A methionine on a helix, flanked by acidic residues and a phenylalanine, sits at the center of this site on a DUF4936 domain-containing protein from Pseudomonadota. The binder is a nanobody whose CDR1 and CDR2 loops face that helix, while CDR3 reaches across a neighboring loop and strands. All structures here are modeled, so every effect on binding is a prediction rather than a measurement.

Target: MLHYYIYYRVHSDDPETEQLIRGMQVRLGCRSGQYGNLVKRRDDPLTWMEIYEHVSDSATFEQQLARAVAEFDVEMFINGSRVTECFSGELAPTAHCRA

Starting binder: EVQLVESGGGVVQPGGSLRLSCAASGFSNISDIMYWYRQAAGIERELIASISSRGRTYYVDSVKGRFTISRDNSENTMYLQMNSLRAEDTGLYYCAKRREEGFRITPSFGDDIDVWGQGTLVTVSS

Predicted complex (target, then binder):
């Protein structure tokens, strides 16, 4: 399984930018089943991260993500590039200790 | 190679209007996303407006309602209509072309601007 962590700086931490990026994620989710999450860096509210976990078909997902990003003009709101890091492995809960 | 050429700068009184143009030369078209930046003396360039090929626009708060960005893809040209000009609008105005990138895995931030224009000077003074 692959997990994508995509972060960047936005020009402004405002509702218009957030609604646009979340709308892009909804469109991606409807097409691909990968809805993702959006979080902001604790000590830098202009640095945002999109998170897409449990991707099995990387080629299809990457194509659909690029399509959604272009269709929503997401990069128009970003100062700099979208930085993508992709990790492999299982995101399983850590085993709980037993009473 | 691709060059961006701004024109239309000049001297105007406060409250006046100017229309800037940005023409792409060479064999390249203006890209999906284009920007206007401005630079006042002693300050770093700041984004003021952007436009996509789909017609989506973005303005910083200081110019909202006064400036209008537009594009004519058939003429490979972008425009900035500046109305109700103020002294603080004085500066060098640059158009910029966003770098067109496909999906790629990148471990660090990269430069998002492919080409800068040389700038056109706008002076708002009484």

Numbering is sequential along each chain, with no antibody scheme. Swaps are always in the binder, and each variant is built from the reference, the best design so far.

## Variant 1

R98F+I105L alters CDR3, where R98 forms a salt bridge with target E75 and hydrogen bonds to the backbone of E75, I78 and G80, while I105 rests on target T84. The predicted effect is highly unfavorable for binding, and no reliable complex emerges. Phenylalanine cannot donate arginine's hydrogen bonds, making R98F a likelier cause than the conservative I105L.

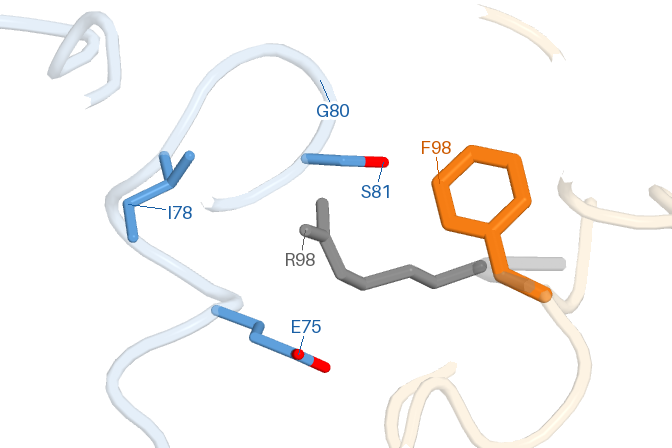
R98F, with the old side chain gray, the new one orange, and target E75, I78, G80 and S81 blue. These views use one predicted model apiece and draw its polar contacts as dashes; the text goes by what most predictions agree on, which may be fewer bonds.

## Variant 2

In I33Y+F103Y+G110T+D112S, the original I33 of CDR1 touches target E75 and M76. In CDR3, F103 lies against target Y4, E62, L65 and T84, while G110 and D112 bond to target S81 and G80, respectively. Upon these swaps, the complex is predicted to form about as readily, so the reference stands.

Y33 adds target D73, Y103 keeps only T84, and T110 and S112 bond to target G80 and N79. R98 loses its salt bridge, and T106 its backbone bond to target T84. Gains and losses may cancel.

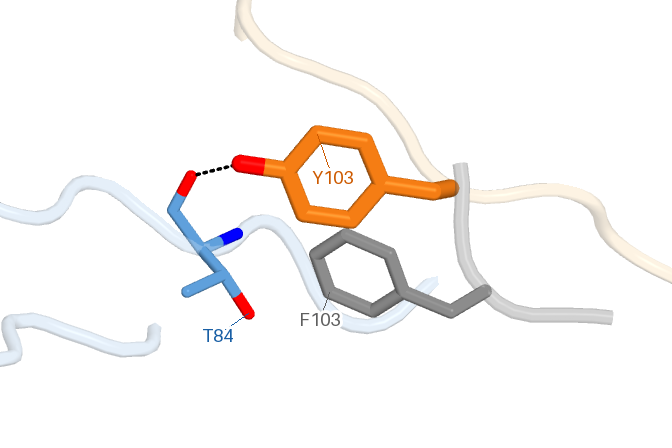
F103Y beside target T84, with the old binder laid onto the new pose.

## Variant 3

R98P+R104S replaces the arginine bonded to target E75, I78 and G80, and another that grazes target T84. Predicted engagement of the target wanes sharply, leaving no dependable pose. The loss of R98 is again the probable cause, and proline may also distort CDR3.

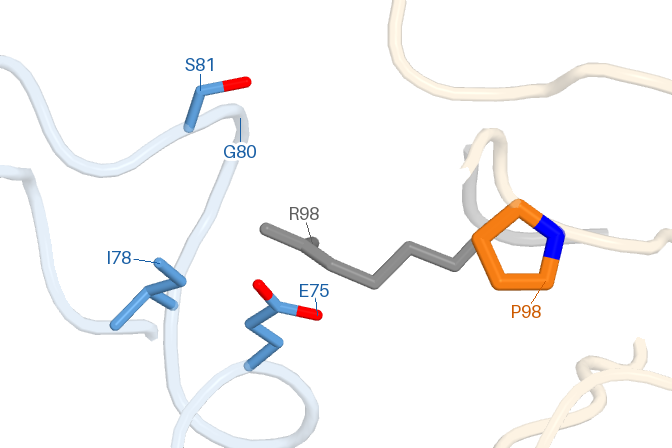
R98P near target E75, I78, G80 and S81.

## Variant 4

R56S+E101R+F103I+P107L removes a CDR2 arginine that pairs with target D73 and lies across L20, M76 and F77. F103 sits against the target patch around Y4 and L65, while E101 and P107 make only glancing contact. With these swaps, the binder's modeled hold loosens greatly, and its position becomes uncertain. Shortening R56 and F103 plausibly removes packing at both ends of the interface.

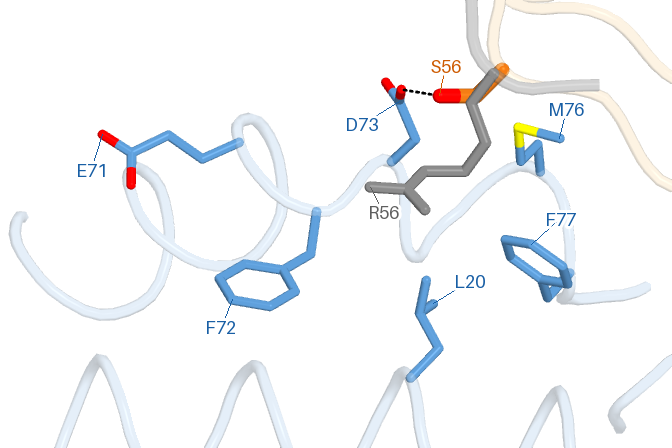
R56S among target L20, D73, M76 and F77.

## Variant 5

Y35V+F103Y changes a CDR1 tyrosine that brushes target E75, M76 and I78, and the phenylalanine against target Y4 and L65. Relative to the reference, predicted binding deteriorates severely, with no trustworthy complex. Because variant 2 tolerates F103Y, suspicion falls on Y35V. The ring may support the binder's own surface, a role its light target contacts would not reveal.

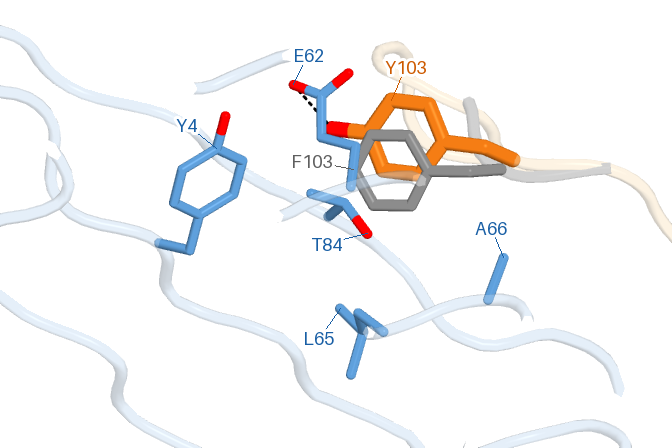
F103Y near target Y4, E62, L65, A66 and T84.

## Variant 6

T106R+D112A alters CDR3, where T106 bonds to the target backbone at R82 and T84, and D112 does so at G80. The binder bearing these swaps is predicted to stick better than the reference, and it becomes the new reference.

R106 keeps the backbone bond to target T84 and adds a salt bridge with E85, while A112 still rests on target G80. Both swaps make the binder more positive, which may suit this acidic site.

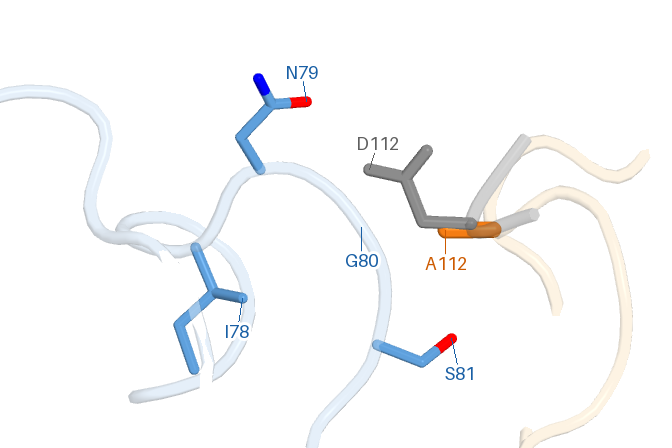
D112A beside target I78, N79, G80 and S81.

## Variant 7

In D32M+R54F+Y58N+I105N, the original D32 has no steady partner. In CDR2, R54 pairs with target D73 and bonds to the A70 backbone, and Y58 touches target H11 and F77. I105 now rests on target C86. The computed effect is strongly unfavorable for binding, and no pose is reliable. Losing the charge of R54 and the ring of Y58 could explain this, although the swaps cannot be separated.

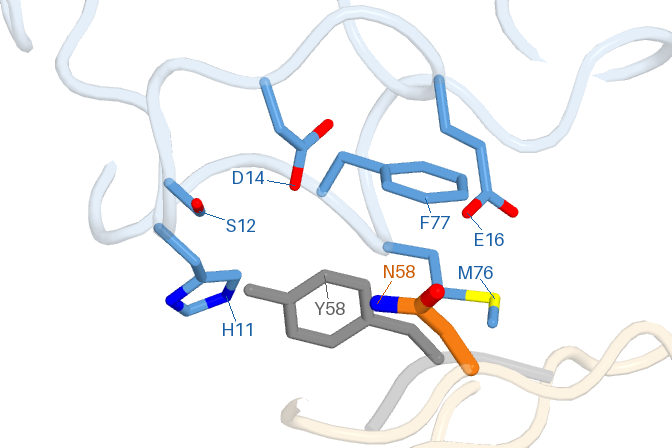
Y58N near target H11, D14, E16 and F77.

## Variant 8

S50V+S108F enlarges serines in CDR2 and CDR3 that skim target M76 and S81, respectively. Upon these swaps, the complex is expected to form less readily. V50 settles against target M76, while F108 still only skims S81. These contacts do not explain the decline.

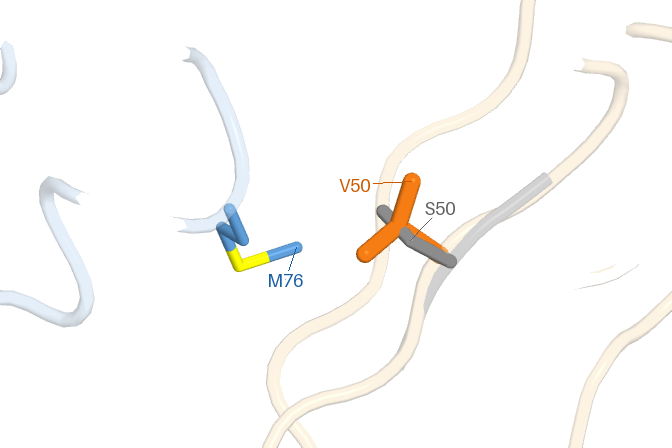
S50V beside target M76.

## Variant 9

I30G+S50M+I105Y+P107R changes the serine near target M76, the isoleucine on target C86, and two residues without steady contacts. Predicted engagement of the target intensifies, and all four swaps pass into the new reference.

M50 reaches target M76 and F77, and Y105 bonds to target E62 while lying against T84 and C86. G30 stays clear, and R107 grazes target V83. Binder Y35 gains a hydrogen bond to the target's M76 backbone, and Y58 gains one to target D14, although R98 loses its salt bridge. Flexible methionine probably suits the hydrophobic patch, and tyrosine combines packing with a polar tip, but neither swap is tested alone.

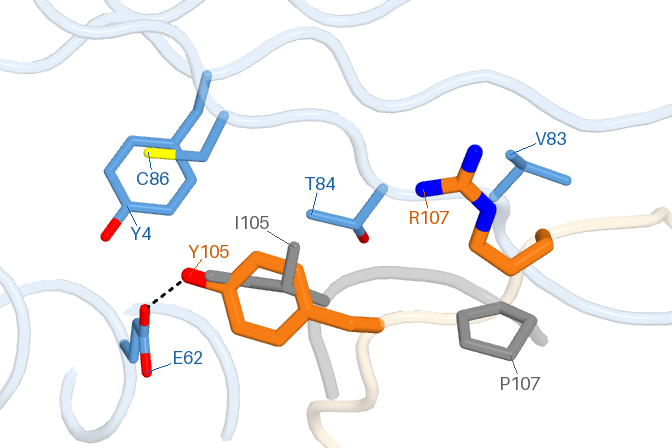
I105Y+P107R near target Y4, E62, V83, T84 and C86.

## Variant 10

Y35M+R98N+R99V+E101Y replaces residues bonded to target M76 (Y35), E75 and G80 (R98), and E75 and S81 (E101), along with the peripheral R99. With these swaps, the binder's predicted hold loosens greatly. M35 and V99 have no steady contact, N98 scarcely reaches target E75, and Y101 lies on target A70. The loss of hydrogen bonds where the target helix runs into its loop is a likely cause.

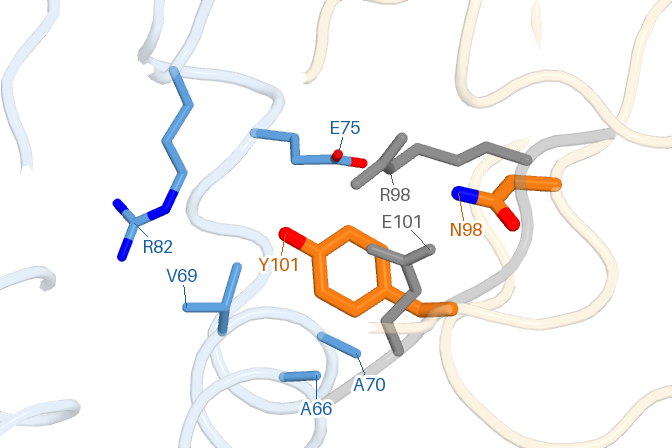
E101Y+R98N near target A70, E75 and R82, with the old binder laid onto the new pose.

## Variant 11

Y35S+A112N changes the tyrosine bonded to target M76 and the alanine on target G80. Relative to the reference, computed binding deteriorates steeply. N112 gains a bond to the target's G80 backbone, but S35 loses contact. Binder M50 also parts from target F77, and Y58 from target D14 and E16, suggesting that the ring at 35 helps position its neighbors.

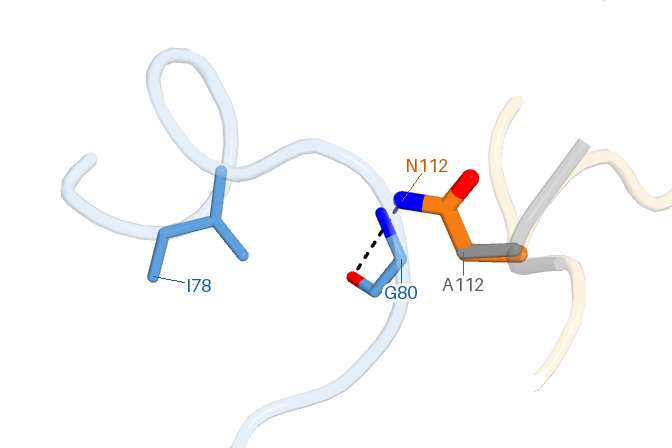
A112N beside target I78 and G80.

## Variant 12

Y35F+Y58R removes the hydroxyl from the tyrosine bonded to target M76 and replaces the tyrosine touching target D14, E16 and F77. The resulting binder is predicted to stick about as well as the reference, which is retained.

F35 loses the hydrogen bond and merely brushes target H11. R58 forms salt bridges with target D14 and E16 and lies on M76 and F77. The ring at 35 therefore seems more important than its hydroxyl, although R58 may mask a cost.

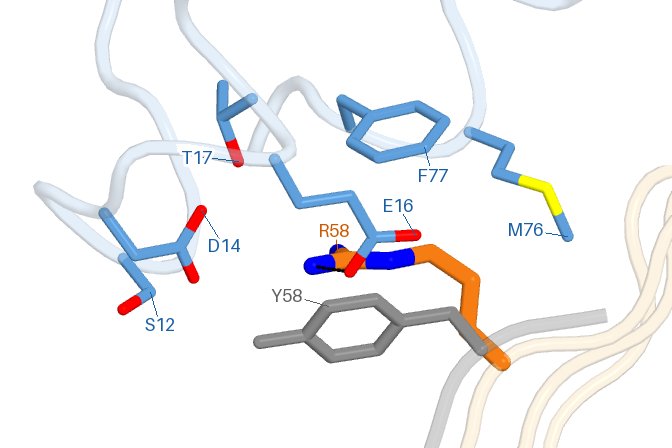
Y58R among target D14, E16, M76 and F77.

## Variant 13

M50S+R54N+R106T+F109Y alters residues on target M76 and F77 (M50), E71 and D73 (R54), S81 and T84 (R106), and Y7, Y8, R9 and V83 (F109). The predicted effect is unfavorable for binding.

Y109 preserves its contacts, T106 keeps the backbone bond, and N54 bonds to target D73. S50, however, hardly reaches target M76, and Y35 loses its bond there. Reduced packing on the helix is a plausible cause.

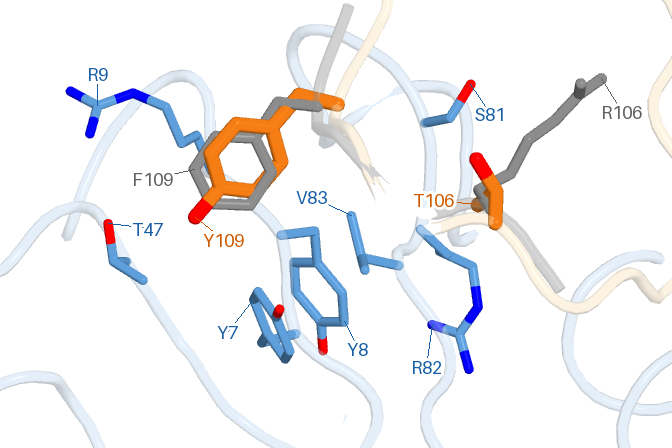
F109Y+R106T near target Y7, Y8, R9, S81 and V83.

## Variant 14

M50Y+T57L+Y105P+A112Q changes residues resting on target M76 and F77 (M50), E62, T84 and C86 (Y105), and G80 (A112), plus T57, which grazes target E16 and M76. Upon these swaps, the complex is predicted to form far less readily, and no credible arrangement appears. Proline may disturb backbone pairing with the target strand, and tyrosine may be too bulky at 50.

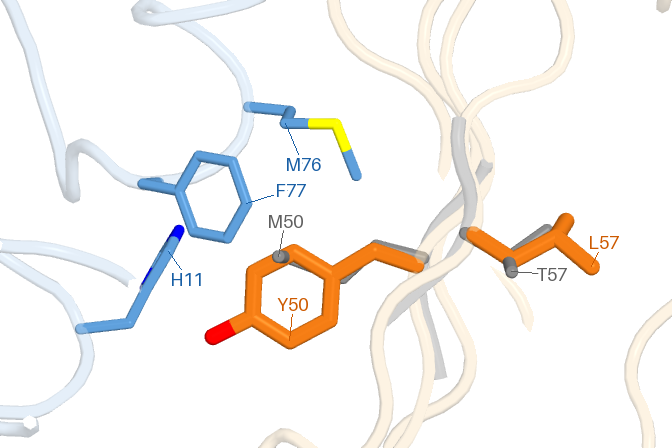
M50Y+T57L near target H11, M76 and F77.

## Variant 15

M50S+Y105L shortens the side chains on target M76 and F77 and on target E62, T84 and C86. Modeled engagement of the target wanes. S50 only skims the helix, L105 retains just target T84, and binder Y35 and R98 lose bonds to the helix backbone. This supports a contribution from M50, Y105 or both to the gain in variant 9.

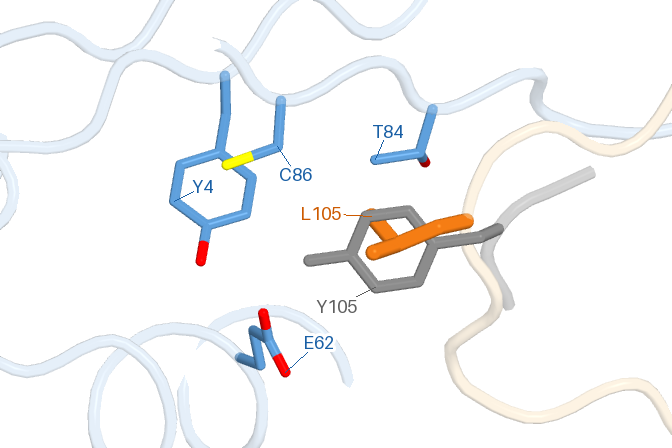
Y105L near target Y4, E62, T84 and C86.

## Variant 16

M50S+Y105L+R106V+S108P repeats that pair and also replaces R106, on target S81 and T84, and S108, which brushes target S81 and V83. With these swaps, the binder's expected hold loosens greatly. V106 keeps the backbone bond, but S50 and L105 make only faint contact and P108 has no steady partner. The added swaps seem to deepen the loss, perhaps by constraining CDR3.

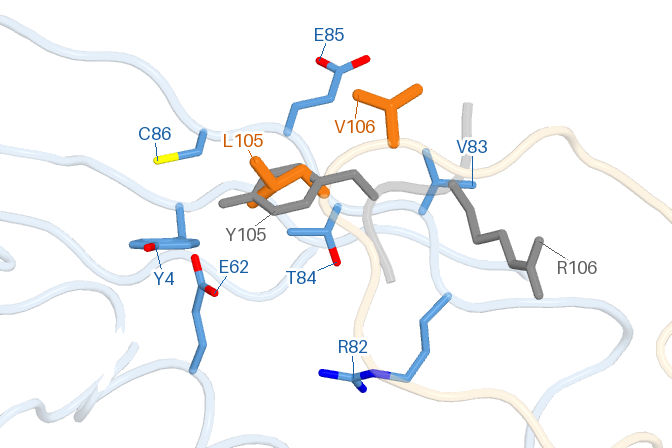
Y105L+R106V near target E62, T84, E85 and C86.

## Variant 17

I51M+R106Q changes a CDR2 residue that grazes target M76 and the arginine on target S81 and T84. Relative to the reference, predicted binding is essentially unchanged, and the swaps are not kept. M51 remains peripheral, and Q106 reproduces arginine's packing and backbone bond, so a charge at 106 appears dispensable here.

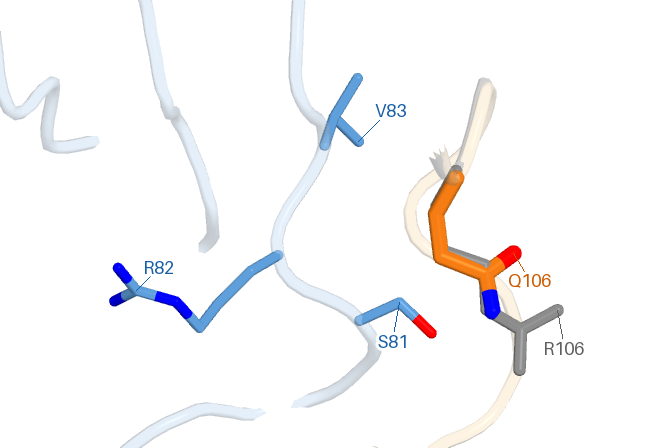
R106Q beside target S81, R82 and V83.

## What the target favors

The best design is variant 9, which carries I30G+S50M+I105Y+T106R+P107R+D112A and is predicted to bind far better than the starting nanobody.

Final binder: EVQLVESGGGVVQPGGSLRLSCAASGFSNGSDIMYWYRQAAGIERELIAMISSRGRTYYVDSVKGRFTISRDNSENTMYLQMNSLRAEDTGLYYCAKRREEGFRYRRSFGDAIDVWGQGTLVTVSS

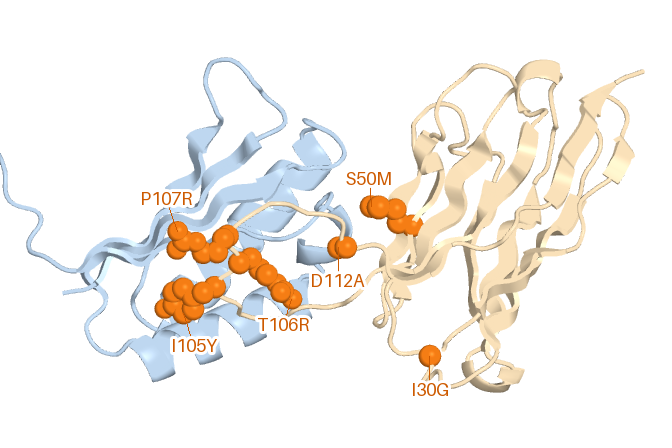
The final complex, with the target pale blue, the binder pale orange, and side chains that differ from the start as orange spheres.

Around target M76 and F77, the predictions favor a flexible hydrophobic side chain at binder position 50 and an aromatic ring at 35. They also favor keeping R56 against target D73, and R98, whose bonds to the target backbone seem to matter more than its salt bridge. Binder position 58 accepts tyrosine or arginine facing target D14 and E16.

Along the target strands, the predictions favor aromatic residues at binder positions 103 and 109, and a tyrosine at 105 that reaches target E62. Arginine or glutamine serves at 106, where the backbone pairs with target T84, and alanine suffices at 112.

The changes to avoid, judging from these combined swaps, are replacing R98, removing the ring at 35, shrinking M50 and Y105, stripping CDR2 of its arginines, and introducing proline into the contacting stretch of CDR3.